Side-chain preferences of a nanobody against a DUF2442 domain

The surface covered by this nanobody belongs to a DUF2442 domain-containing protein from Bacillota. It comprises a strand near the N terminus, neighbouring strands and loops, and helical segments from the middle and end of the chain. All structures and effects described here are unverified computational predictions, not measurements.

Target sequence: MQSPDIKSVEILKEYSLILTFTNGEIKIFNMKPYLKYPIFKPLNNENEFKMFSIIDGTIEWNCGAELSIDTFYLGSKKFNKEELKEM

Starting binder: QVQLVESGGGLVQPGGSLRLSCAASGFNFNQQVMNWVRQPPGKGLEWVSGILSTPGLTTYADSVEGRFTIIRDNDKKMVYLQMTSLKTEDTAVYYCARYSVRSDLSGFDHEGQGTQVTVSS

The two are predicted to dock like this:
């Protein structure tokens, strides 16, 4: 079984992304652990982090950073609406 | 250049209604969770409501649930807040906002001037 393609991406706080997949699942992926690696270090800049496109079912940043569909799908957790609330 | 322009505020009586609008430009609107936040007189920012771009899932602060409705139009890059059953404690400057990527403090980027809502008995 292949991981589903990413349909849309929305920016959440703390370098996290809300991913909506073509199978209807909504998941949260945390990019922060990846930012220490050289190809992802430019994403520590908020403006660079926001500059991405969905290419071939995955995310590609303008700076050239990307991860596989499997990394996003298997490495993300189920979305909970409480993630949107700020107290 | 990023711009968020809020409008639609005004003076209303308790129990009244208002519809706030936010025109967005200069960023990928469909890639941002959009929020309304407010600043009551002499107080800090408080979150009011949020809406995902896809599938448009909405959330609300407990204090406004059932009274306010957040709406977005991705084609026009607009966010709205339909407010009903307004109370004096809803008096605030209202801003539309994006989540801040950084992990500090409030977690919102609000670049607009905001729009004043005053609910006076």
């Amino acid at each position: 079984m292949q991981s589903p393609d990413i349909k849309s991406v929305e920016i959440l706080k703390e370098y996290s992304l809300i991913l909506t997949f073509t199978n209807g699942e909504i998941k949260i992926f945390n990019m922060k652990p990846y930012l220490k690696y050289p190809i992802f270090k430019p994403l520590n800049n908020e403006n660079e982090f926001k500059m991405f496109s969905i290419i071939d079912g995955t995310i590609e940043w303008n700076c050239g950073a990307e991860l596989s569909i499997d990394t996003f799908y298997l490495g993300s957790k189920k979305f909970n609406k409480e993630e949107l609330k700020e107290m | 250049q990023v711009q968020l322009v809020e409008s639609g505020g005004g003076l209303v009586q308790p129990g009244g209604s208002l519809r706030l609008s936010c025109a967005a430009s200069g960023f990928n609107f469909n890639q941002q969770v959009m929020n309304w936040v407010r600043q009551p007189p002499g107080k800090g920012l408080e979150w009011v409501s949020g809406i995902l771009s896809t599938p448009g899932l909405t959330t609300y602060a407990d204090s406004v649930e059932g009274r306010f409705t957040i709406i977005r139009d991705n084609d026009k890059k607009m966010v709205y807040l339909q407010m009903t059953s307004l109370k004096t404690e809803d008096t605030a400057v209202y801003y539309c906002a994006r989540y801040s990527v950084r992990s500090d403090l409030s977690g919102f980027d609000h670049e607009g001037q905001g729009t004043q809502v005053t609910v006076s008995s």

Numbering is sequential along each chain and follows no antibody scheme. Each round edits the binder and is compared with the baseline, the best design so far.

1. Changing Thr59 to Ala greatly increases the binder's predicted affinity, and the edit enters the baseline. Threonine lies against the target's Lys81 and Leu84, whereas alanine touches only Leu84. A small nonpolar group may fit this helix better, with no hydroxyl to bury.

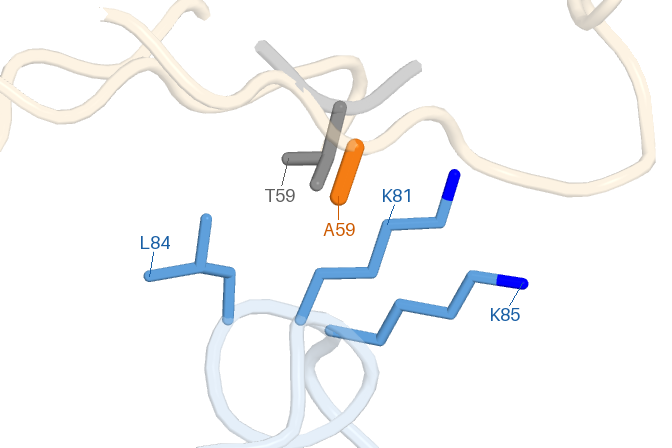
Thr59 to Ala, with the old side chain gray, the new one orange, and target Lys81, Leu84 and Lys85 blue. The close-ups each come from a single predicted structure, whose polar contacts are dashed; the description keeps to bonds found in a majority of the models.

2. The modelled effect of Arg102 to Ala on binding is about neutral, so the baseline stands. Arginine rests on target Tyr15 and Glu46 and hydrogen-bonds to the Asn44 backbone. Alanine instead bonds to Glu46 through its own backbone, while binder Thr54 gains a backbone hydrogen bond to target Thr20. The long, charged side chain appears dispensable.

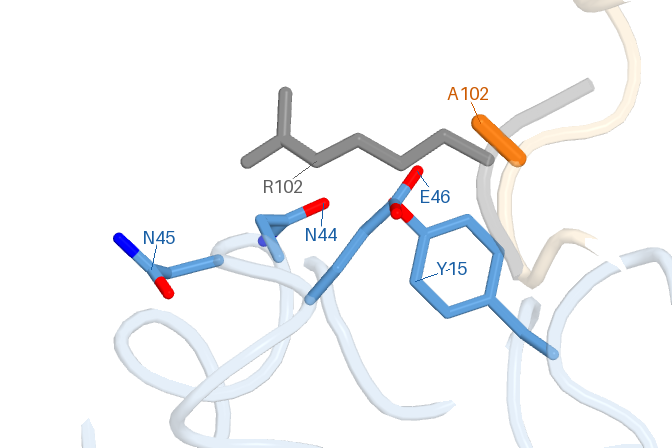
Arg102 to Ala beside target Tyr15, Asn44, Asn45 and Glu46.

3. The expected effect of Gln32 to Tyr with Arg102 to Ala is stronger binding, and both edits are carried forward. Binder Tyr32 packs against target Ile11, which glutamine only grazes. Ala102 touches target Tyr15 and Glu46, and the Thr54 bond from round 2 reappears. Since Ala102 alone is neutral, the gain probably comes from the tyrosine.

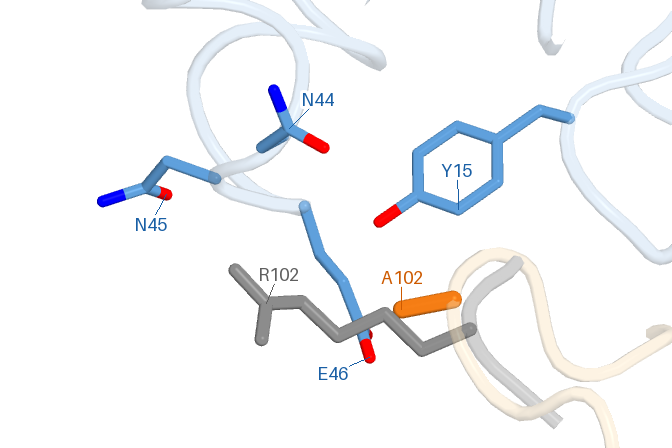
Arg102 to Ala, one of the paired edits, near target Tyr15, Asn44, Asn45 and Glu46.

4. Introduced together, Gln31 to Ala and Tyr99 to Ser give a computed affinity that is severely compromised, and neither is kept. Ala31 retains the backbone hydrogen bond with target Ile11 but loses Phe52. Ser99 bonds to the target backbone at Ile11 and Leu12, but gives up tyrosine's contacts with Lys13 and Leu84. Lost packing at either position could be responsible.

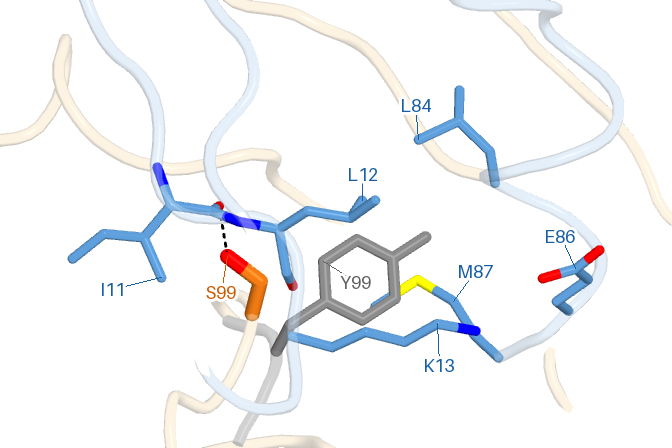
Tyr99 to Ser among target Ile11, Leu12, Lys13, Leu84, Glu86 and Met87.

5. For the Tyr32 to Leu variant, the predicted strength of binding shrinks sharply, and tyrosine stays. Both side chains meet target Ile11, so the contacts do not explain the difference. A broad aromatic ring may cover this spot better or steady the binder's loop.

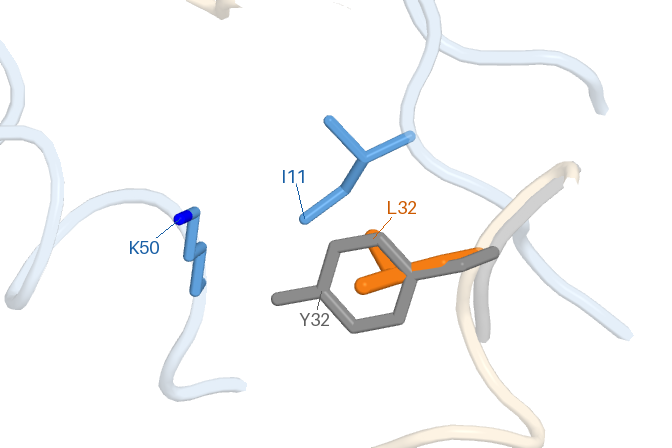
Tyr32 to Leu beside target Ile11 and Lys50.

6. If the binder acquires Ala102 to Phe, the complex is expected to be much less stable, so alanine remains. The ring keeps contact with target Tyr15 and Glu46 and adds Asn44 and Asn45. Because flexible arginine is tolerated, the difficulty may be rigid, nonpolar bulk against a largely polar patch.

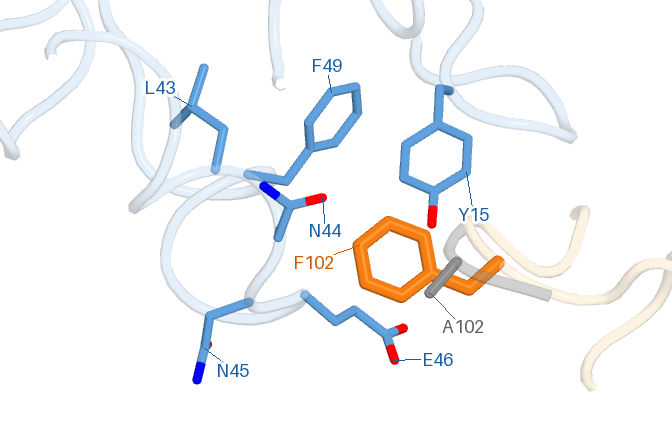
Ala102 to Phe near target Tyr15, Asn44, Asn45 and Glu46.

7. Changing Thr54 to Asn and Asp104 to Glu leaves predicted affinity essentially unaltered, and neither edit is adopted. Asn54 preserves the backbone hydrogen bonds to target Glu10 and Thr20. Unlike aspartate, Glu104 reaches target Lys32 to form a salt bridge, but such pairs often yield little where water competes for the charges.

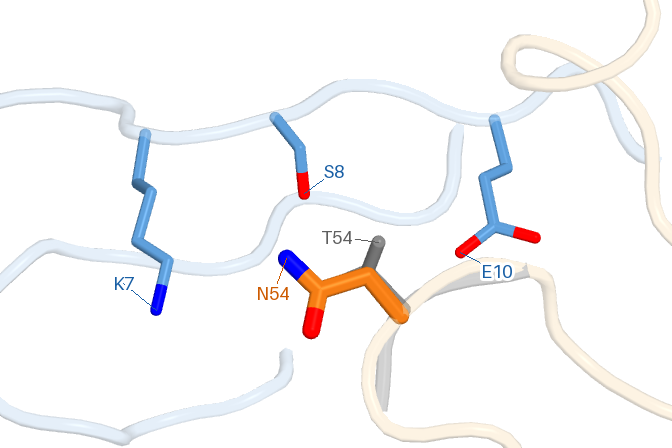
Thr54 to Asn beside target Lys7, Ser8 and Glu10.

8. The computed effect of Leu57 to Tyr on binding is detrimental, and leucine is retained. Leucine sits against target Phe79, while tyrosine also reaches Ile26 and Lys81. The wider contact may come at the price of crowding or a poorly accommodated hydroxyl.

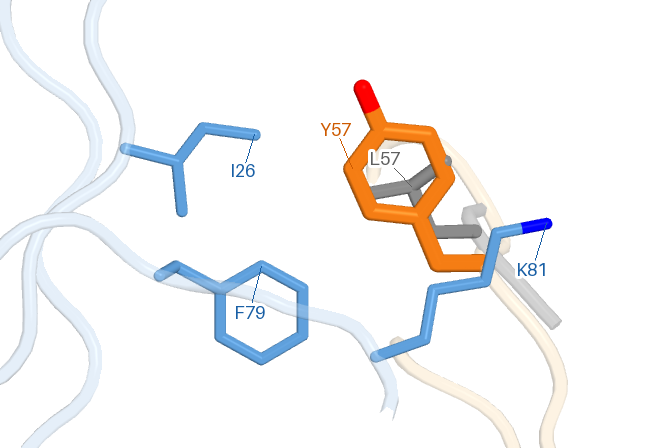
Leu57 to Tyr among target Ile26, Phe79 and Lys81.

9. With Tyr99 to Ile, binding is predicted to get much weaker, leaving the baseline unchanged. Isoleucine still touches target Leu12 and Lys13, but neither packs against Leu84 nor hydrogen-bonds to its backbone. This single edit suggests that tyrosine matters because it spans two segments far apart in the target sequence.

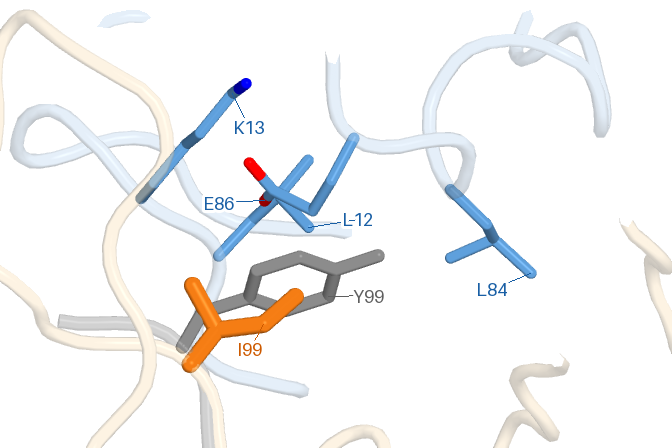
Tyr99 to Ile among target Leu12, Lys13, Leu84 and Glu86.

10. Introduced into the binder, Asn30 to Lys and Gln31 to Trp give a greatly reduced modelled affinity, and both are dropped. Position 30 still only brushes target Val9 and Glu10, and position 31 keeps its backbone bond with Ile11 and its contact with Phe52. These unchanged contacts neither explain the loss nor assign it to one edit.

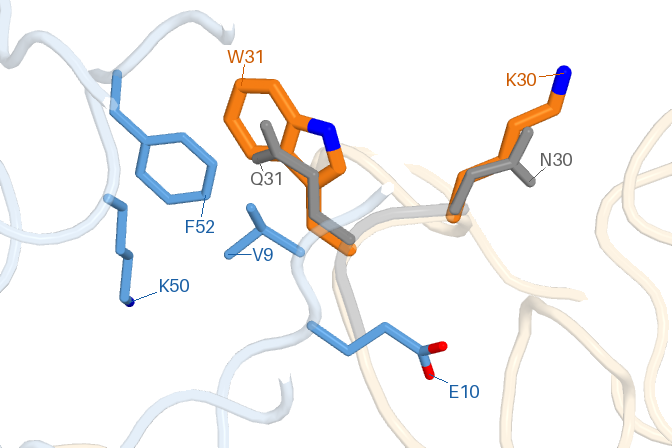
Asn30 to Lys and Gln31 to Trp near target Val9, Glu10, Lys50 and Phe52.

11. For the Val101 to Leu variant, computed binding strength declines, so valine stays. Valine nestles among target Tyr15, Glu46, Phe49 and Lys50 while its backbone pairs with those of Glu14 and Tyr15. Leucine reaches Ile11 but loses that pairing and the Tyr15 packing, perhaps because its extra length displaces the main chain.

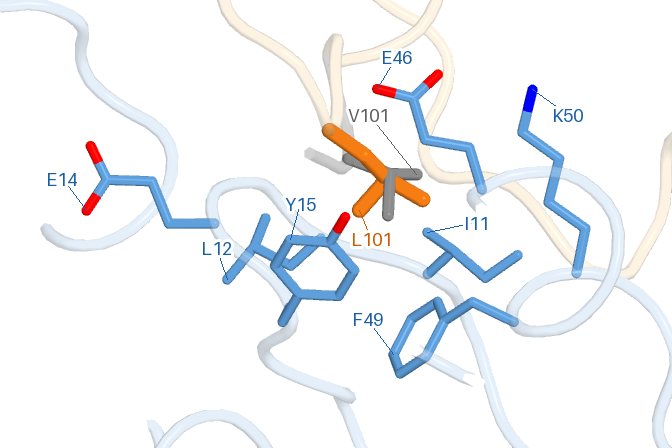
Val101 to Leu among target Ile11, Glu14, Tyr15, Glu46, Phe49 and Lys50.

12. Assuming the binder acquires Ala102 to Trp and Asp104 to Trp, the modelled complex is far less stable, and the pair is discarded. Trp102 hydrogen-bonds to target Glu46, but binder Val101 loses its backbone bond with target Tyr15. Position 104 has no lasting contact before or after. The result echoes round 6, although neither edit is isolated.

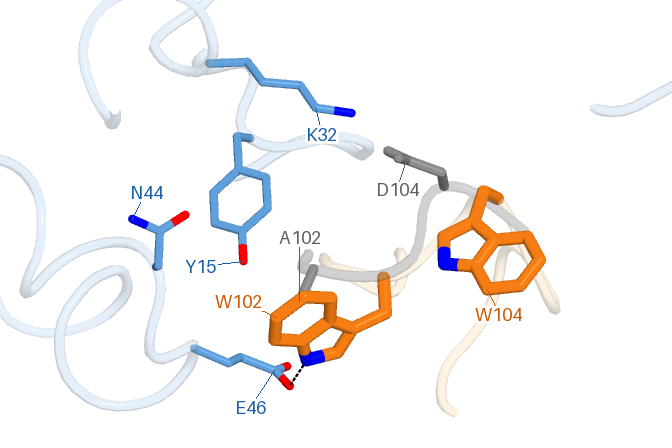
Ala102 to Trp and Asp104 to Trp near target Tyr15, Lys32, Asn44 and Glu46.

13. On its own, Thr54 to Asn does not appreciably alter predicted affinity, and threonine remains. Both residues bond to target Glu10 and Thr20 through their backbone, which plausibly explains why either small polar side chain serves.

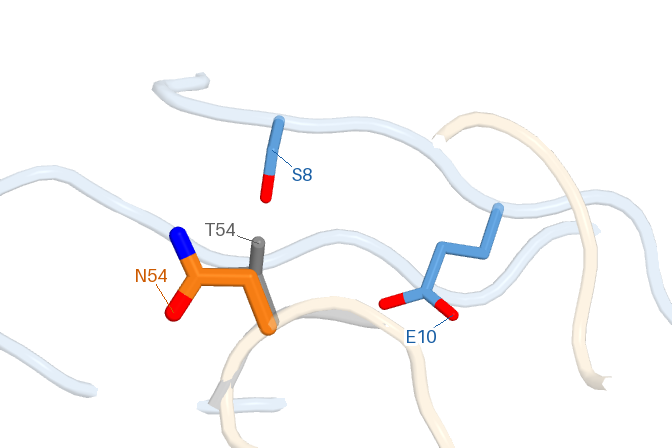
Thr54 to Asn beside target Ser8 and Glu10.

14. The joint effect of Gln31 to Val and Ala102 to Phe on modelled binding is strongly detrimental, so the baseline holds. Val31 preserves the contacts with target Ile11 and Phe52, while Phe102 adds Asn45 to alanine's contacts. Round 6 shows that phenylalanine could suffice for the loss, leaving valine's effect unknown.

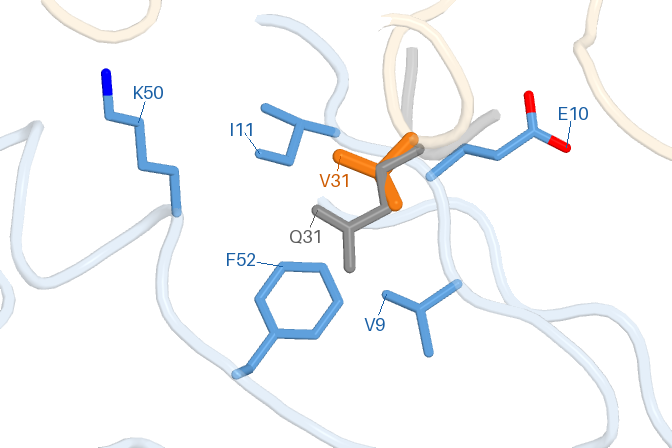
Gln31 to Val near target Val9, Glu10, Ile11, Lys50 and Phe52.

15. The expected effect of Val101 to His with Asp104 to Ser is much weaker binding, and neither is retained. Histidine bonds to the target's Glu46 backbone but loses the Glu14 bond and Lys50 packing, and binder Tyr99 no longer packs against target Leu84. Ser104, like aspartate, has no stable partner, so histidine is the likelier, though unproven, cause.

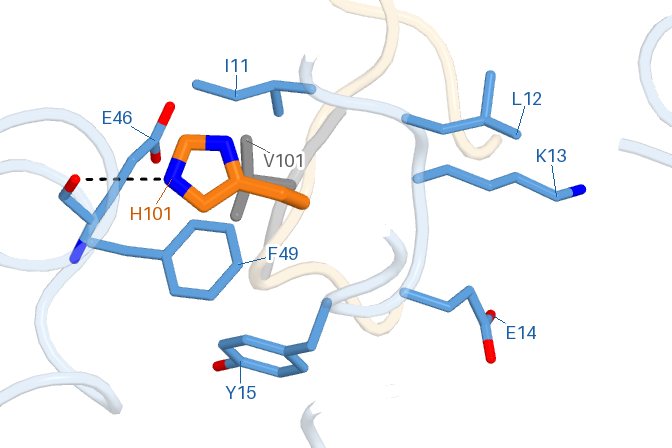
Val101 to His among target Glu14, Tyr15, Glu46 and Phe49.

16. Introduced alone, Gln31 to Lys gives a lower predicted affinity, and glutamine is kept. Lysine maintains the contacts with target Ile11 and Phe52 and adds hydrogen bonds to the backbones of Lys50 and Phe52. The contacts do not account for the loss, though placing a positive charge near target Lys50 may be costly.

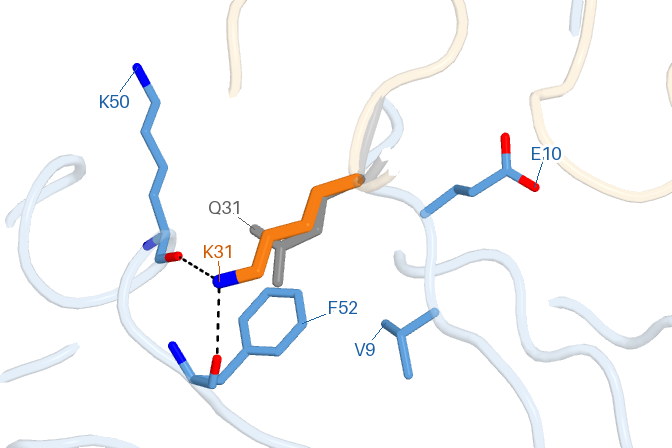
Gln31 to Lys near target Val9, Glu10, Lys50 and Phe52.

17. For the Gly107 to Asn variant, the predicted strength of binding grows, and the edit joins the baseline. Glycine makes no sustained contact, whereas asparagine lies against target Lys13. It probably extends the interface beside a residue that binder Tyr99 already engages.

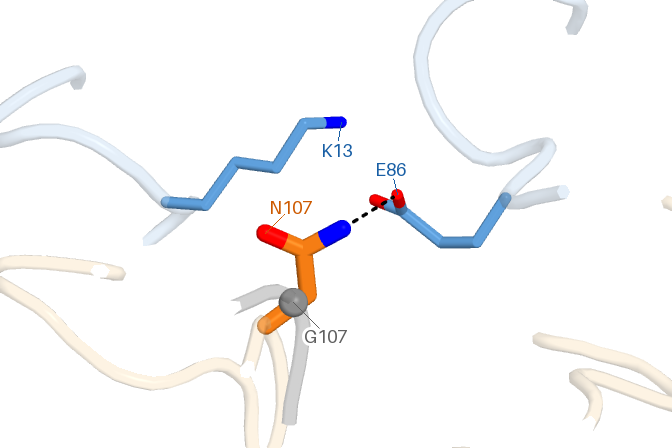
Gly107 to Asn beside target Lys13 and Glu86.

18. If the binder acquires Val101 to Trp, the complex is expected to be far less stable, and the edit is set aside. Tryptophan still touches target Tyr15, Glu46 and Phe49, but loses Lys50 and the backbone pairing with Glu14 and Tyr15. As with leucine, added bulk seems to hold the main chains apart.

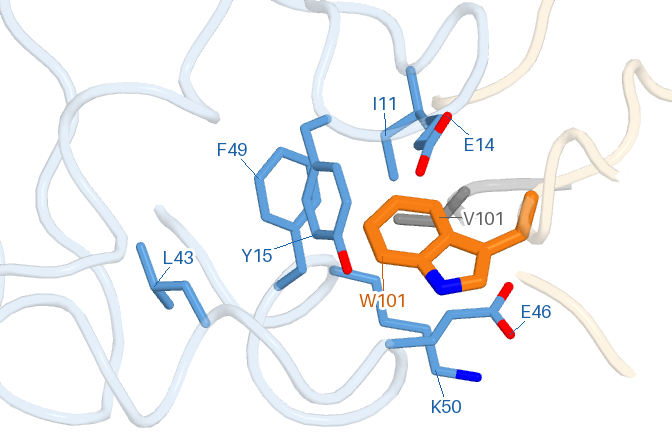
Val101 to Trp among target Glu14, Tyr15, Glu46, Phe49 and Lys50.

The best design overall combines Gln32 to Tyr, Thr59 to Ala, Arg102 to Ala and Gly107 to Asn. It is predicted to bind far better than the starting nanobody, and its interface is modelled with confidence.

Final binder: QVQLVESGGGLVQPGGSLRLSCAASGFNFNQYVMNWVRQPPGKGLEWVSGILSTPGLTAYADSVEGRFTIIRDNDKKMVYLQMTSLKTEDTAVYYCARYSVASDLSNFDHEGQGTQVTVSS

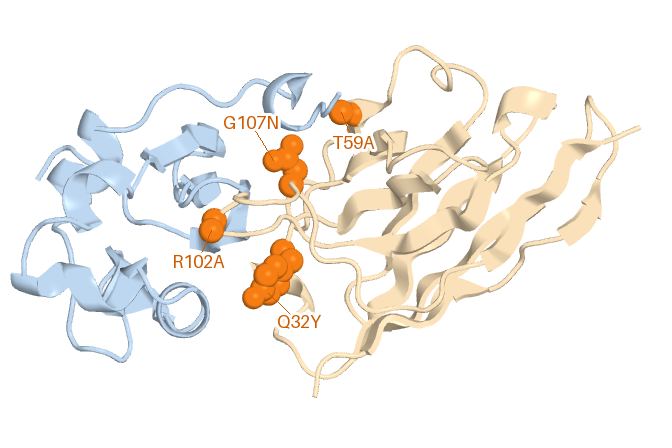
The final complex, with the target pale blue, the binder pale orange and the side chains that differ from the start as orange spheres.

Against this target, the predictions favor a binder built around Tyr99, which links target Leu12 and Lys13 to Leu84, and Val101, which is compact enough to allow backbone pairing with target Glu14 and Tyr15. They also favor an aromatic Tyr32 against target Ile11, a small Ala59 against Leu84, an aliphatic Leu57 against Phe79 and a polar Asn107 against Lys13. At binder position 31, whose backbone pairs with target Ile11, neutral glutamine is preferred to lysine. Position 54 accepts threonine or asparagine, and position 102 alanine or arginine. Binder Trp47 and Leu52 add packing around target Leu84, and Asp62 forms a salt bridge with target Lys85, but these positions are untested.

The predictions argue against enlarging binder position 101, putting an aromatic ring at 57 or 102, and replacing Tyr32 or Tyr99 with an aliphatic residue. Added contacts alone are a poor guide, since several larger side chains reach more of the target yet lower the predicted affinity.